A surface that mixes exposed hydrocarbon with positive charge poses two problems for a binder: it must cover the nonpolar side chains, and it must give the neighbouring charges either a partner or access to water. The target here, a gamma carbonic anhydrase family protein from Chloroflexota, presents such a surface, with leucine and valine on its strands beside a short helix bearing arginine and histidine.

Target sequence: MIRSLKGSTPIVHSSAYVSEAAYLIGEVEIGENSSIWPGAVLRGDTGKIVVGKNTNIQDNSVVHADNGAHIGDGVTLGHGVVCHARSVGANSLLGNGCTVNDGAEIGEGSIIASGAVVLEEVKIPPGSLVVGIPAKVLGPTTARHREMIQSTGEHYVQRGREYKAEGLE

Starting minibinder: QYEPSIDEEAPLLVALHQFLEEVLPPEDLEYYESAIQNPNFTEENQEELYQWLEDNGYFDEFLERIKGDPELMATFFALFRQ

Computed backbone of the complex, before any changes:
């Protein structure tokens, strides 16, 4: 479901997959080969939401931030993520059920573990493995982590193409 | 599992951090926490920090504490004792 608000209509790249059960509202841009899965909500009413290329926003996740949001290239938002981040750097993974509170900035190549809660305005450095409530940096992301993120992203690019081919948008 | 998933690795690292909060002298804990939160902290730096924990017997003591948890044990060996 793609809906206009006050003259702003979401702009979705022709190669992107957007589920018919997702809600995109207002000032939203979805980049090349990105995928937005069932139950996801991107609400661009208090600032522009930009989603880069090769990014997947999985089932029941929410993106909404008071001053807009920039989600980079090759990012994974897992299932049921609550994302109020100001920015999520390229090639990061937000694990299932995590919460990133308003104004937080996630540095590129970072992992927010499942169920973690990143507090408001927290700035996570690039390449950070972040865990817990409240979330803490427990170490750098490794080559193995970066490979897992890349593999997940490639999987969802391919999966989005399959769902488009089946007419599930 | 040959390589632990992020969901397997995270509980181990939380358990390790909690253990170190209990057993490290305050000065060493401050050093450890400052190091892992440093934006310039590299994989090589992390390997050096883990070697320091190993050399001072902390991994052996930690292993004793997680001995009753087969998932943490498997993850520990996959990450630190291949």
């Amino acid at each position: 479901m793609i809906r206009s608000l006050k003259g702003s209509t979401p702009i979705v790249h022709s190669s992107a997959y957007v589920s018919e059960a997702a809600y995109l509202i207002g000032e939203v841009e979805i980049g090349e080969n990105s995928s937005i899965w069932p139950g996801a909500v991107l609400r661009g009413d208090t600032g522009k939401i930009v989603v880069g290329k090769n990014t997947n926003i999985q089932d029941n996740s929410v993106v909404h931030a008071d001053n807009g949001a920039h989600i980079g290239d090759g990012v994974t938002l897992g299932h049921g993520v609550v994302c109020h981040a100001r920015s999520v750097g390229a090639n990061s993974l937000l694990g299932n059920g995590c919460t990133v509170n308003d104004g937080a900035e996630i540095g590129e190549g970072s992992i927010i573990a499942s169920g973690a809660v990143v507090l408001e305005e927290v700035k996570i450095p690039p390449g950070s493995l972040v865990v817990g409530i409240p979330a803490k940096v427990l170490g750098p992301t490794t080559a193995r982590h970066r490979e897992m993120i890349q593999s997940t992203g490639e999987h969802y690019v391919q999966r989005g193409r399959e769902y488009k081919a089946e007419g599930l948008e | 599992q040959y390589e632990p998933s992020i969901d397997e690795e995270a509980p181990l690292l939380v358990a390790l951090h909690q253990f170190l909060e209990e057993v490290l002298p305050p000065e060493d804990l401050e050093y450890y926490e400052s190091a892992i939160q440093n934006p310039n902290f590299t994989e090589e730096n992390q390997e050096e920090l883990y070697q320091w924990l190993e050399d001072n017997g902390y991994f052996d003591e930690f292993l004793e504490r997680i001995k009753g948890d087969p998932e943490l044990m498997a993850t520990f060996f996959a990450l630190f004792r291949q």

All structures and outcomes described here are computed, with no binding measurement behind them.

The binder has 82 residues, and every residue cited with a higher number belongs to the target. Its first helix lies across target Val131 and Leu138 and reaches Arg144 and His145, while its second and third helices meet the stretch from Leu138 to Arg146. Each mutant is made from, and compared with, the best design so far, called the baseline.

## Mutant 1: E9R

The substitution E9R ranks far worse than the starting design and is discarded. Glu9, in the binder's first helix, forms a salt bridge with target Arg144 and a hydrogen bond with His145. With arginine there, the binder cannot be placed reliably. The likely cause is charge reversal, which removes a complementary carboxylate and brings a cation toward an already basic patch.

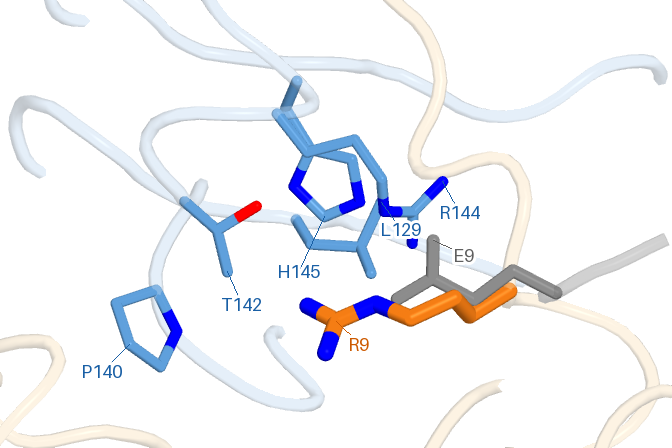
E9R is laid onto the earlier pose near target Leu129, Arg144 and His145, with the old side chain gray, the new one orange and target residues blue. Throughout, dashed lines are the polar contacts of just the one model drawn; the description keeps to bonds found in a majority of the models.

## Mutant 2: V14L

With V14L, predicted binding is improved, and the mutant becomes the baseline. Val14 in the first helix rests against target Val131 and Leu138, whereas leucine keeps only Leu138 in this model. The contacts alone therefore do not explain the gain. Leucine generally suits a helix better than beta-branched valine does, and it may steady this segment while keeping its face nonpolar.

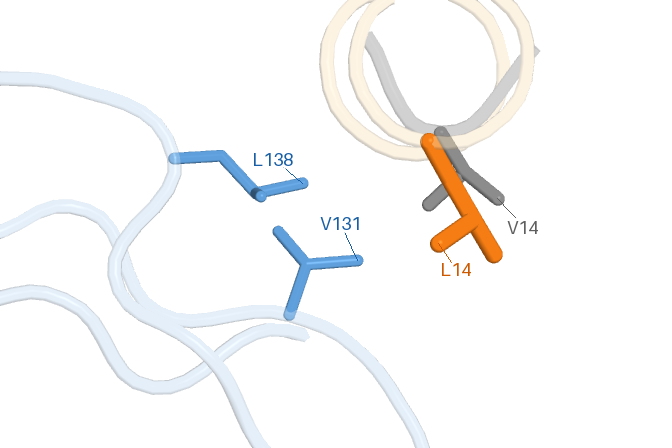
V14L is shown beside target Val131 and Leu138.

## Mutant 3: A10P and L13M

Together, A10P and L13M score far below the baseline, which stands. Binder Ala10 normally sits against target Val131, and Leu13 against Leu138, but the mutant has no dependable arrangement on the target. Proline lacks the amide hydrogen needed for helical hydrogen bonding and may distort the first helix, although its effect cannot be separated from that of the more flexible methionine.

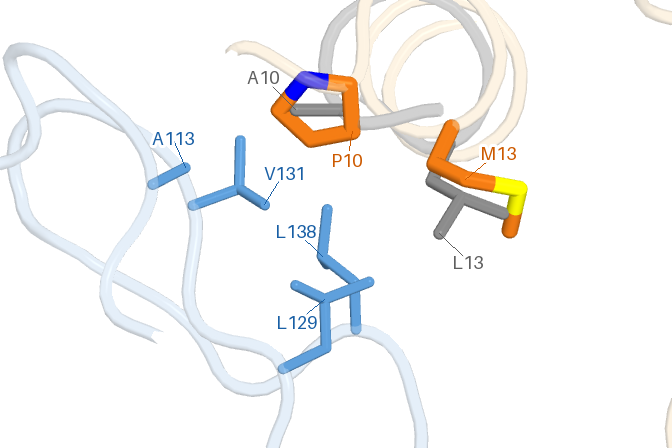
A10P and L13M are superimposed on the earlier pose, with target Ala113, Leu129, Val131 and Leu138.

## Mutant 4: E3S, A10Q and E21D

Combining E3S, A10Q and E21D sharply reduces predicted binding, and none is kept. In the baseline, binder Glu3 in the opening loop pairs with target Arg144, while on the first helix Ala10 meets Val131 and Glu21 pairs with Lys136. The mutant's placement is uncertain. Serine removes a charge, aspartate shortens the reach of another, and glutamine brings a larger, polar group to a nonpolar contact, so any of the three could contribute.

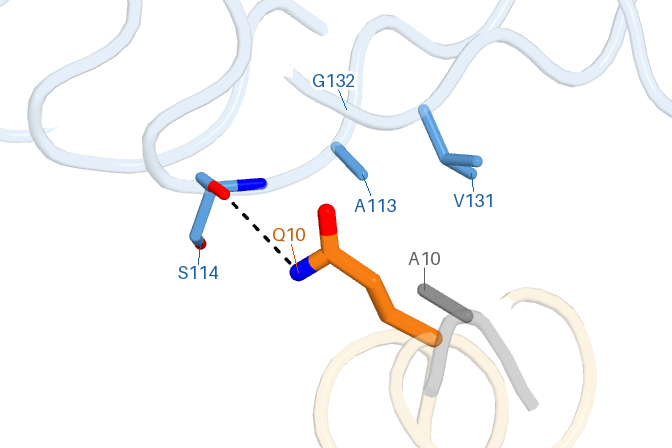
A10Q appears with target Ala113, Ser114, Val131 and Gly132.

## Mutant 5: E3Q and I6H

The mutant carrying E3Q and I6H ranks far worse and is set aside. Binder Ile6, early in the first helix, nestles among target Ile111, His145 and Met148. Histidine offers a flat, polar ring in place of that branched hydrocarbon, while glutamine at position 3 lacks the charge for the salt bridge to Arg144. No convincing complex emerges, plausibly because of one or both changes.

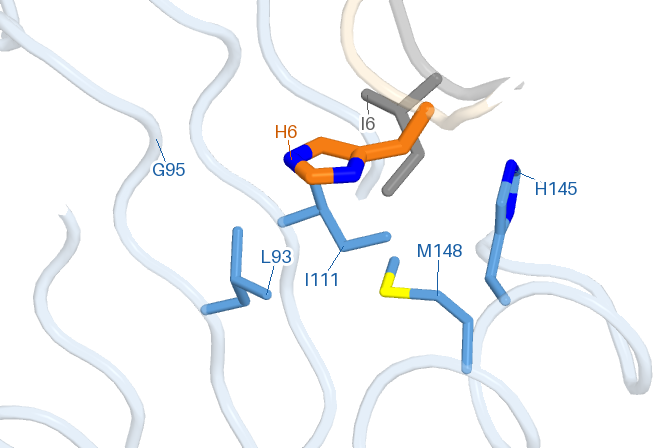
I6H is drawn among target residues including Ile111, His145 and Met148.

## Mutant 6: D7P

On its own, D7P scores far below the baseline and is not retained. Binder Asp7 hydrogen-bonds to Ser114 in a target loop, and with proline the model finds no well-defined binding mode. Proline cannot supply that side-chain bond, and it also constrains the backbone of the first helix. Even this single substitution thus leaves two possible explanations.

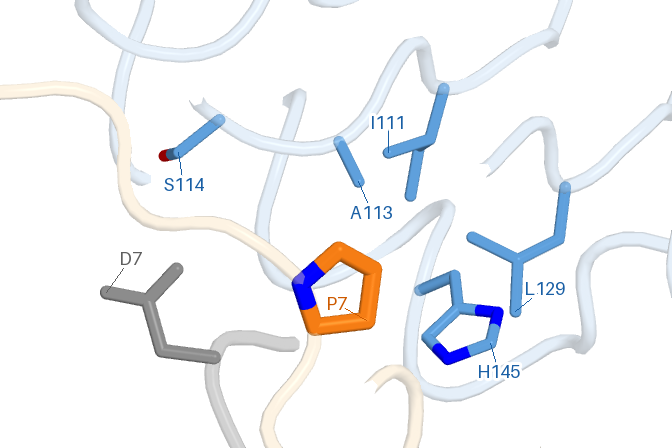
D7P is overlaid on the earlier pose near target Ile111, Ala113 and Ser114.

## Mutant 7: L13F, L14K and I36T

Predicted binding is greatly reduced by L13F, L14K and I36T, so the baseline holds. Binder Leu13 and Leu14 from the first helix and Ile36 from the second all converge on target Leu138. The mutant surrounds that leucine's site with a bulkier ring, a charge and a small hydroxyl-bearing group, and its position on the target becomes unreliable. Disruption of the shared hydrophobic cluster is a reasonable inference, with no single substitution identifiable as the cause.

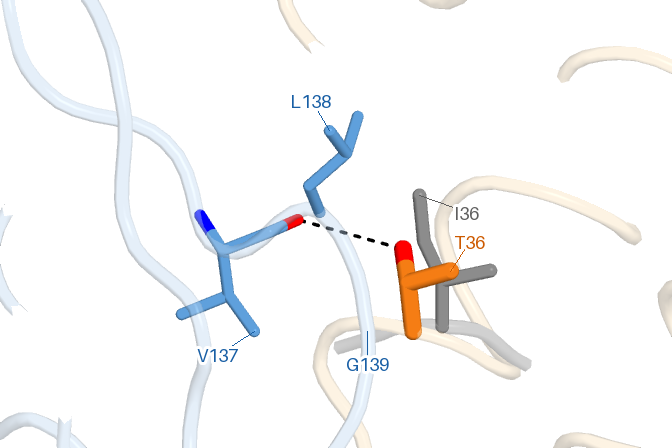
I36T is shown next to target Val137, Leu138 and Gly139.

## Mutant 8: P11R and E47A

The pair P11R and E47A ranks better, and both pass into the baseline. Neither position 11 in the binder's first helix nor position 47 in its third makes a persistent target contact, before or after, so direct recognition does not account for the result. Removing a helical proline and introducing helix-favoring alanine might each help the binder hold its fold.

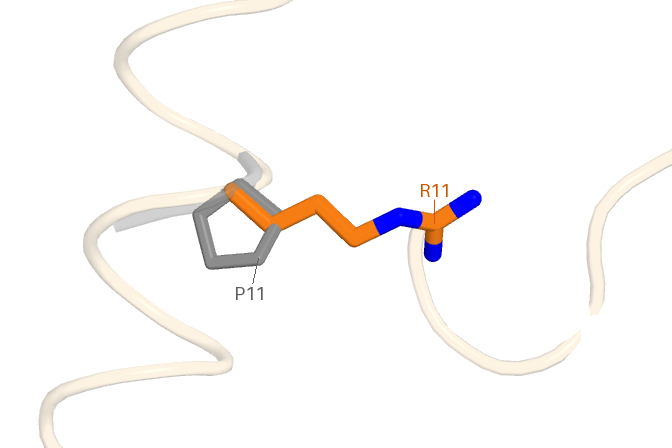
P11R is shown with no target residue near enough to draw.

## Mutant 9: Q37M and E43Q

With Q37M and E43Q, the modelled interface deteriorates, and both are dropped. In the binder's second helix, Gln37 only grazes target Pro125 and Val137, while methionine settles against Val137. In the third, Glu43 lies against Thr142 and forms a salt bridge with Arg146, while glutamine merely brushes Thr142 and Ala143. Binder Pro39 also loses contact with Pro125. The added nonpolar contact apparently fails to repay these losses.

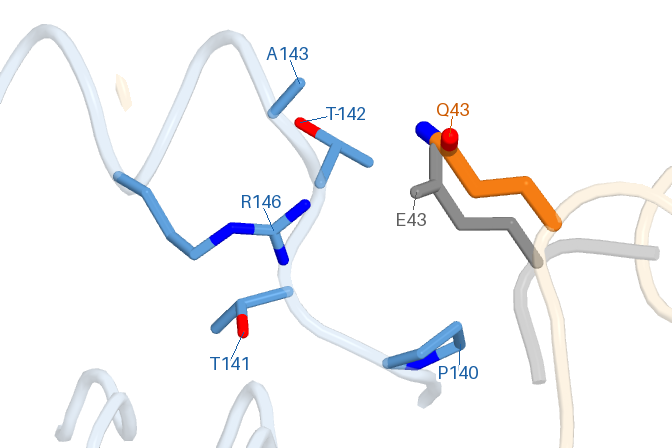
E43Q appears near target Thr142, Ala143 and Arg146.

## Mutant 10: L12F, H17W and F80I

The combination of L12F, H17W and F80I scores above the baseline and replaces it. In the first helix, His17 touches target Leu138, whereas tryptophan spans both Leu138 and Lys136. Binder Leu13 gains Leu129, Leu14 loses a Val131 contact present in the preceding baseline, and Glu33 replaces Glu21 as the salt-bridge partner of Lys136.

A broad indole ring is well suited to covering a leucine and the aliphatic stem of a lysine, which makes it an attractive explanation. However, position 12 in the first helix and position 80 in the fifth could act through the binder's fold, although neither engages the target consistently before or after.

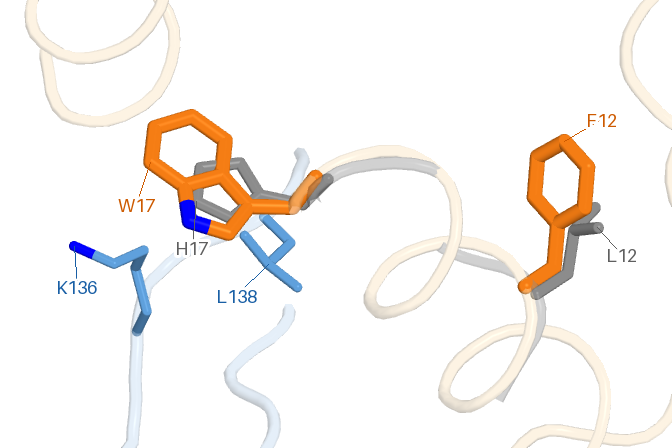
H17W and L12F are drawn with target Lys136 and Leu138.

## Mutant 11: E9K, I36M and E43P

E9K, I36M and E43P together rank far worse and are rejected. In the baseline, binder Glu9 engages target Leu129, Arg144 and His145, and Ile36 meets Leu138. Glu43 touches Thr142, hydrogen-bonds to the Ala143 backbone and pairs with Arg146. The mutant yields no trustworthy geometry. Removing the acidic partners of both arginines is a likely reason, consistent with E9R, though proline in the third helix and methionine in the second may add to the cost.

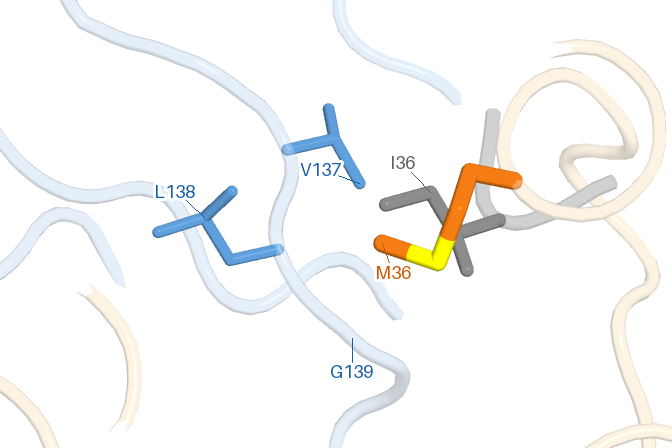
I36M is mapped onto the earlier pose beside target Val137, Leu138 and Gly139.

## Mutant 12: A10F, L13I and T42W

The modelled interface deteriorates severely with A10F, L13I and T42W, leaving the baseline in place. Binder Ala10 touches only target Val131, while phenylalanine also reaches Ile111, Ala113 and Leu129. Tryptophan at loop position 42 firms up a glancing contact with Pro140, and Ile13 keeps Leu138 but gives up Leu129.

Elsewhere in the binder, Ile6 loses Ile111, Leu14 exchanges Leu138 for Val131, and Pro39 leaves Pro125. This pattern suggests that the new side chains make their contacts by displacing an existing fit.

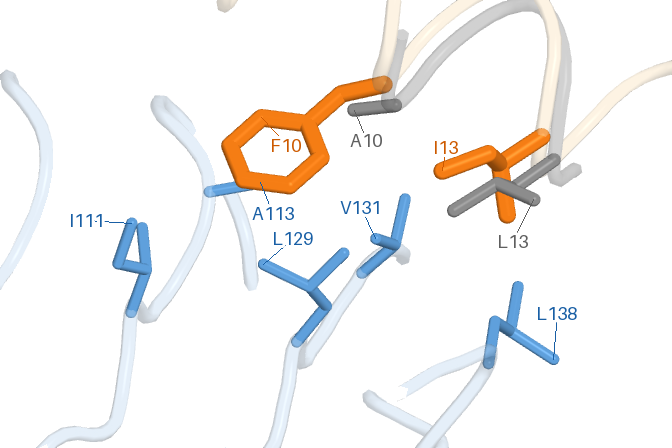
A10F and L13I are shown against target Ile111, Ala113, Leu129, Val131 and Leu138.

## Mutant 13: E9W, A10S and E33V

A mutant with E9W, A10S and E33V scores far below the baseline and goes no further. Binder Trp9 lies against target Thr142 and His145 but lacks glutamate's salt bridge to Arg144 and hydrogen bond to His145. Ser10 preserves the Val131 contact, while Val33 in the second helix gives up the pairing with Lys136. Hydrogen bonds from binder Pro4 to Arg144 and from Glu43 to Ala143 also disappear. Aromatic packing seems a poor replacement for this polar network.

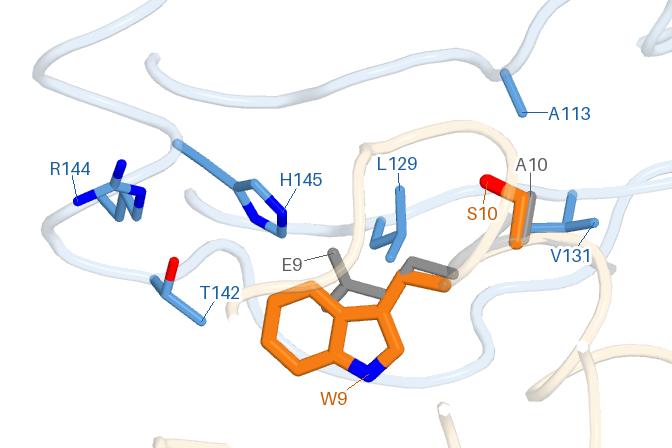
E9W and A10S appear with target Val131, Thr142, Arg144 and His145.

## Mutant 14: I36W and E43S

I36W with E43S reduces predicted binding, and neither is adopted. Binder Trp36 adds target Val137 to the existing Leu138 contact, and Leu14 gains Val131 and Gly132. Ser43, however, only skims Pro140, giving up glutamate's interactions with Thr142, Ala143 and Arg146, and Pro39 loses Pro125. As with Q37M and E43Q, extra packing from the second helix appears not to offset the loss of the carboxylate and the loop contact.

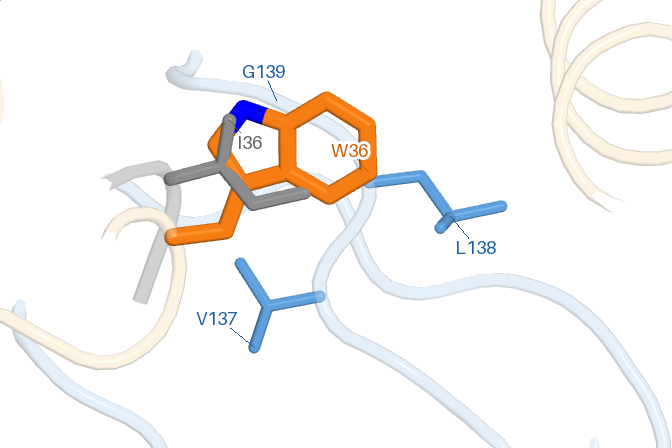
I36W is drawn beside target Val137, Leu138 and Gly139.

## Mutant 15: E33D and Q46G

The substitutions E33D and Q46G rank worse together and are not carried forward. Binder Asp33 retains the salt bridge to target Lys136 despite its shorter side chain. Gly46 loses glutamine's contact with Pro140, and nearby Glu43 no longer hydrogen-bonds to the Ala143 backbone. The contacts point toward glycine, which could also loosen the third helix, but the pair does not isolate it.

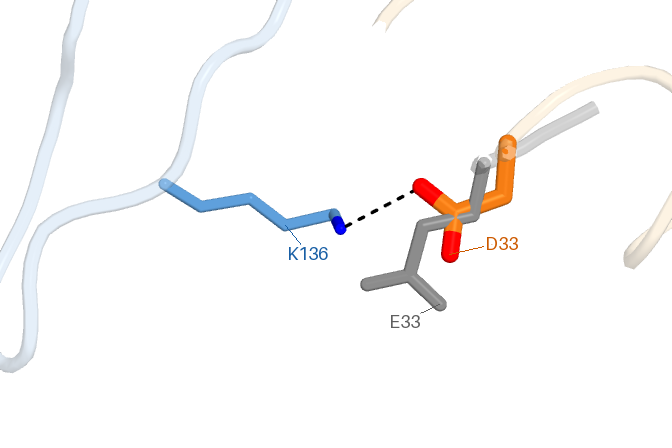
E33D is shown with target Lys136.

## What the target asks of a binder

The best design overall is mutant 10, which carries P11R, L12F, V14L, H17W, E47A and F80I. It ranks far better than the starting design, and its interface is predicted with confidence.

Final sequence: QYEPSIDEEARFLLALWQFLEEVLPPEDLEYYESAIQNPNFTEENQAELYQWLEDNGYFDEFLERIKGDPELMATFFALIRQ

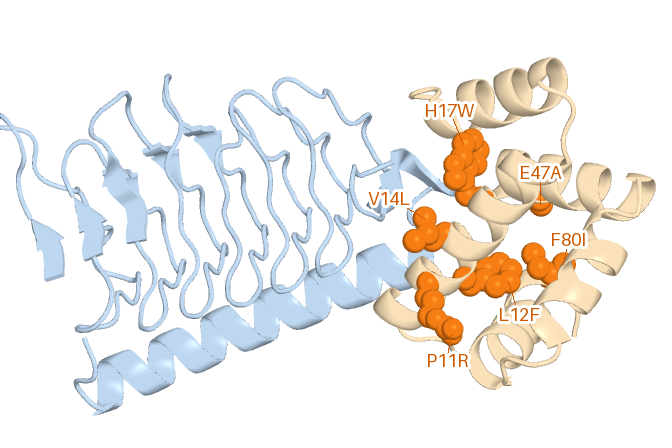
The final complex is shown with the target pale blue, the binder pale orange and the side chains that differ from the start as orange spheres.

The predictions favor a nonpolar centre of closely matched shape. Binder Leu13, Leu14, Trp17 and Ile36 gather around target Leu138, small Ala10 meets Val131, and Ile6 fits among Ile111, His145 and Met148. Binder Pro39 extends the interface to target Pro125, and Phe41 and Gln46 cover Pro140.

Around that centre, they favor acidic side chains: binder Glu9 for target Arg144 and His145, Glu43 for Arg146 and the Ala143 backbone, a carboxylate at position 33 for Lys136, and Asp7 for Ser114. The backbone of binder Pro4 offers Arg144 a further partner. Single substitutions support Glu9 over arginine, Asp7 over proline and Leu14 over valine, while the other preferences rest on contacts and combined changes.

The predictions disfavor reversing or removing those charges, putting proline or glycine into the contacting helices, and introducing polar groups around target Leu138. Added bulk is expected to help only where it preserves the surrounding fit and leaves the target's basic residues with acidic partners.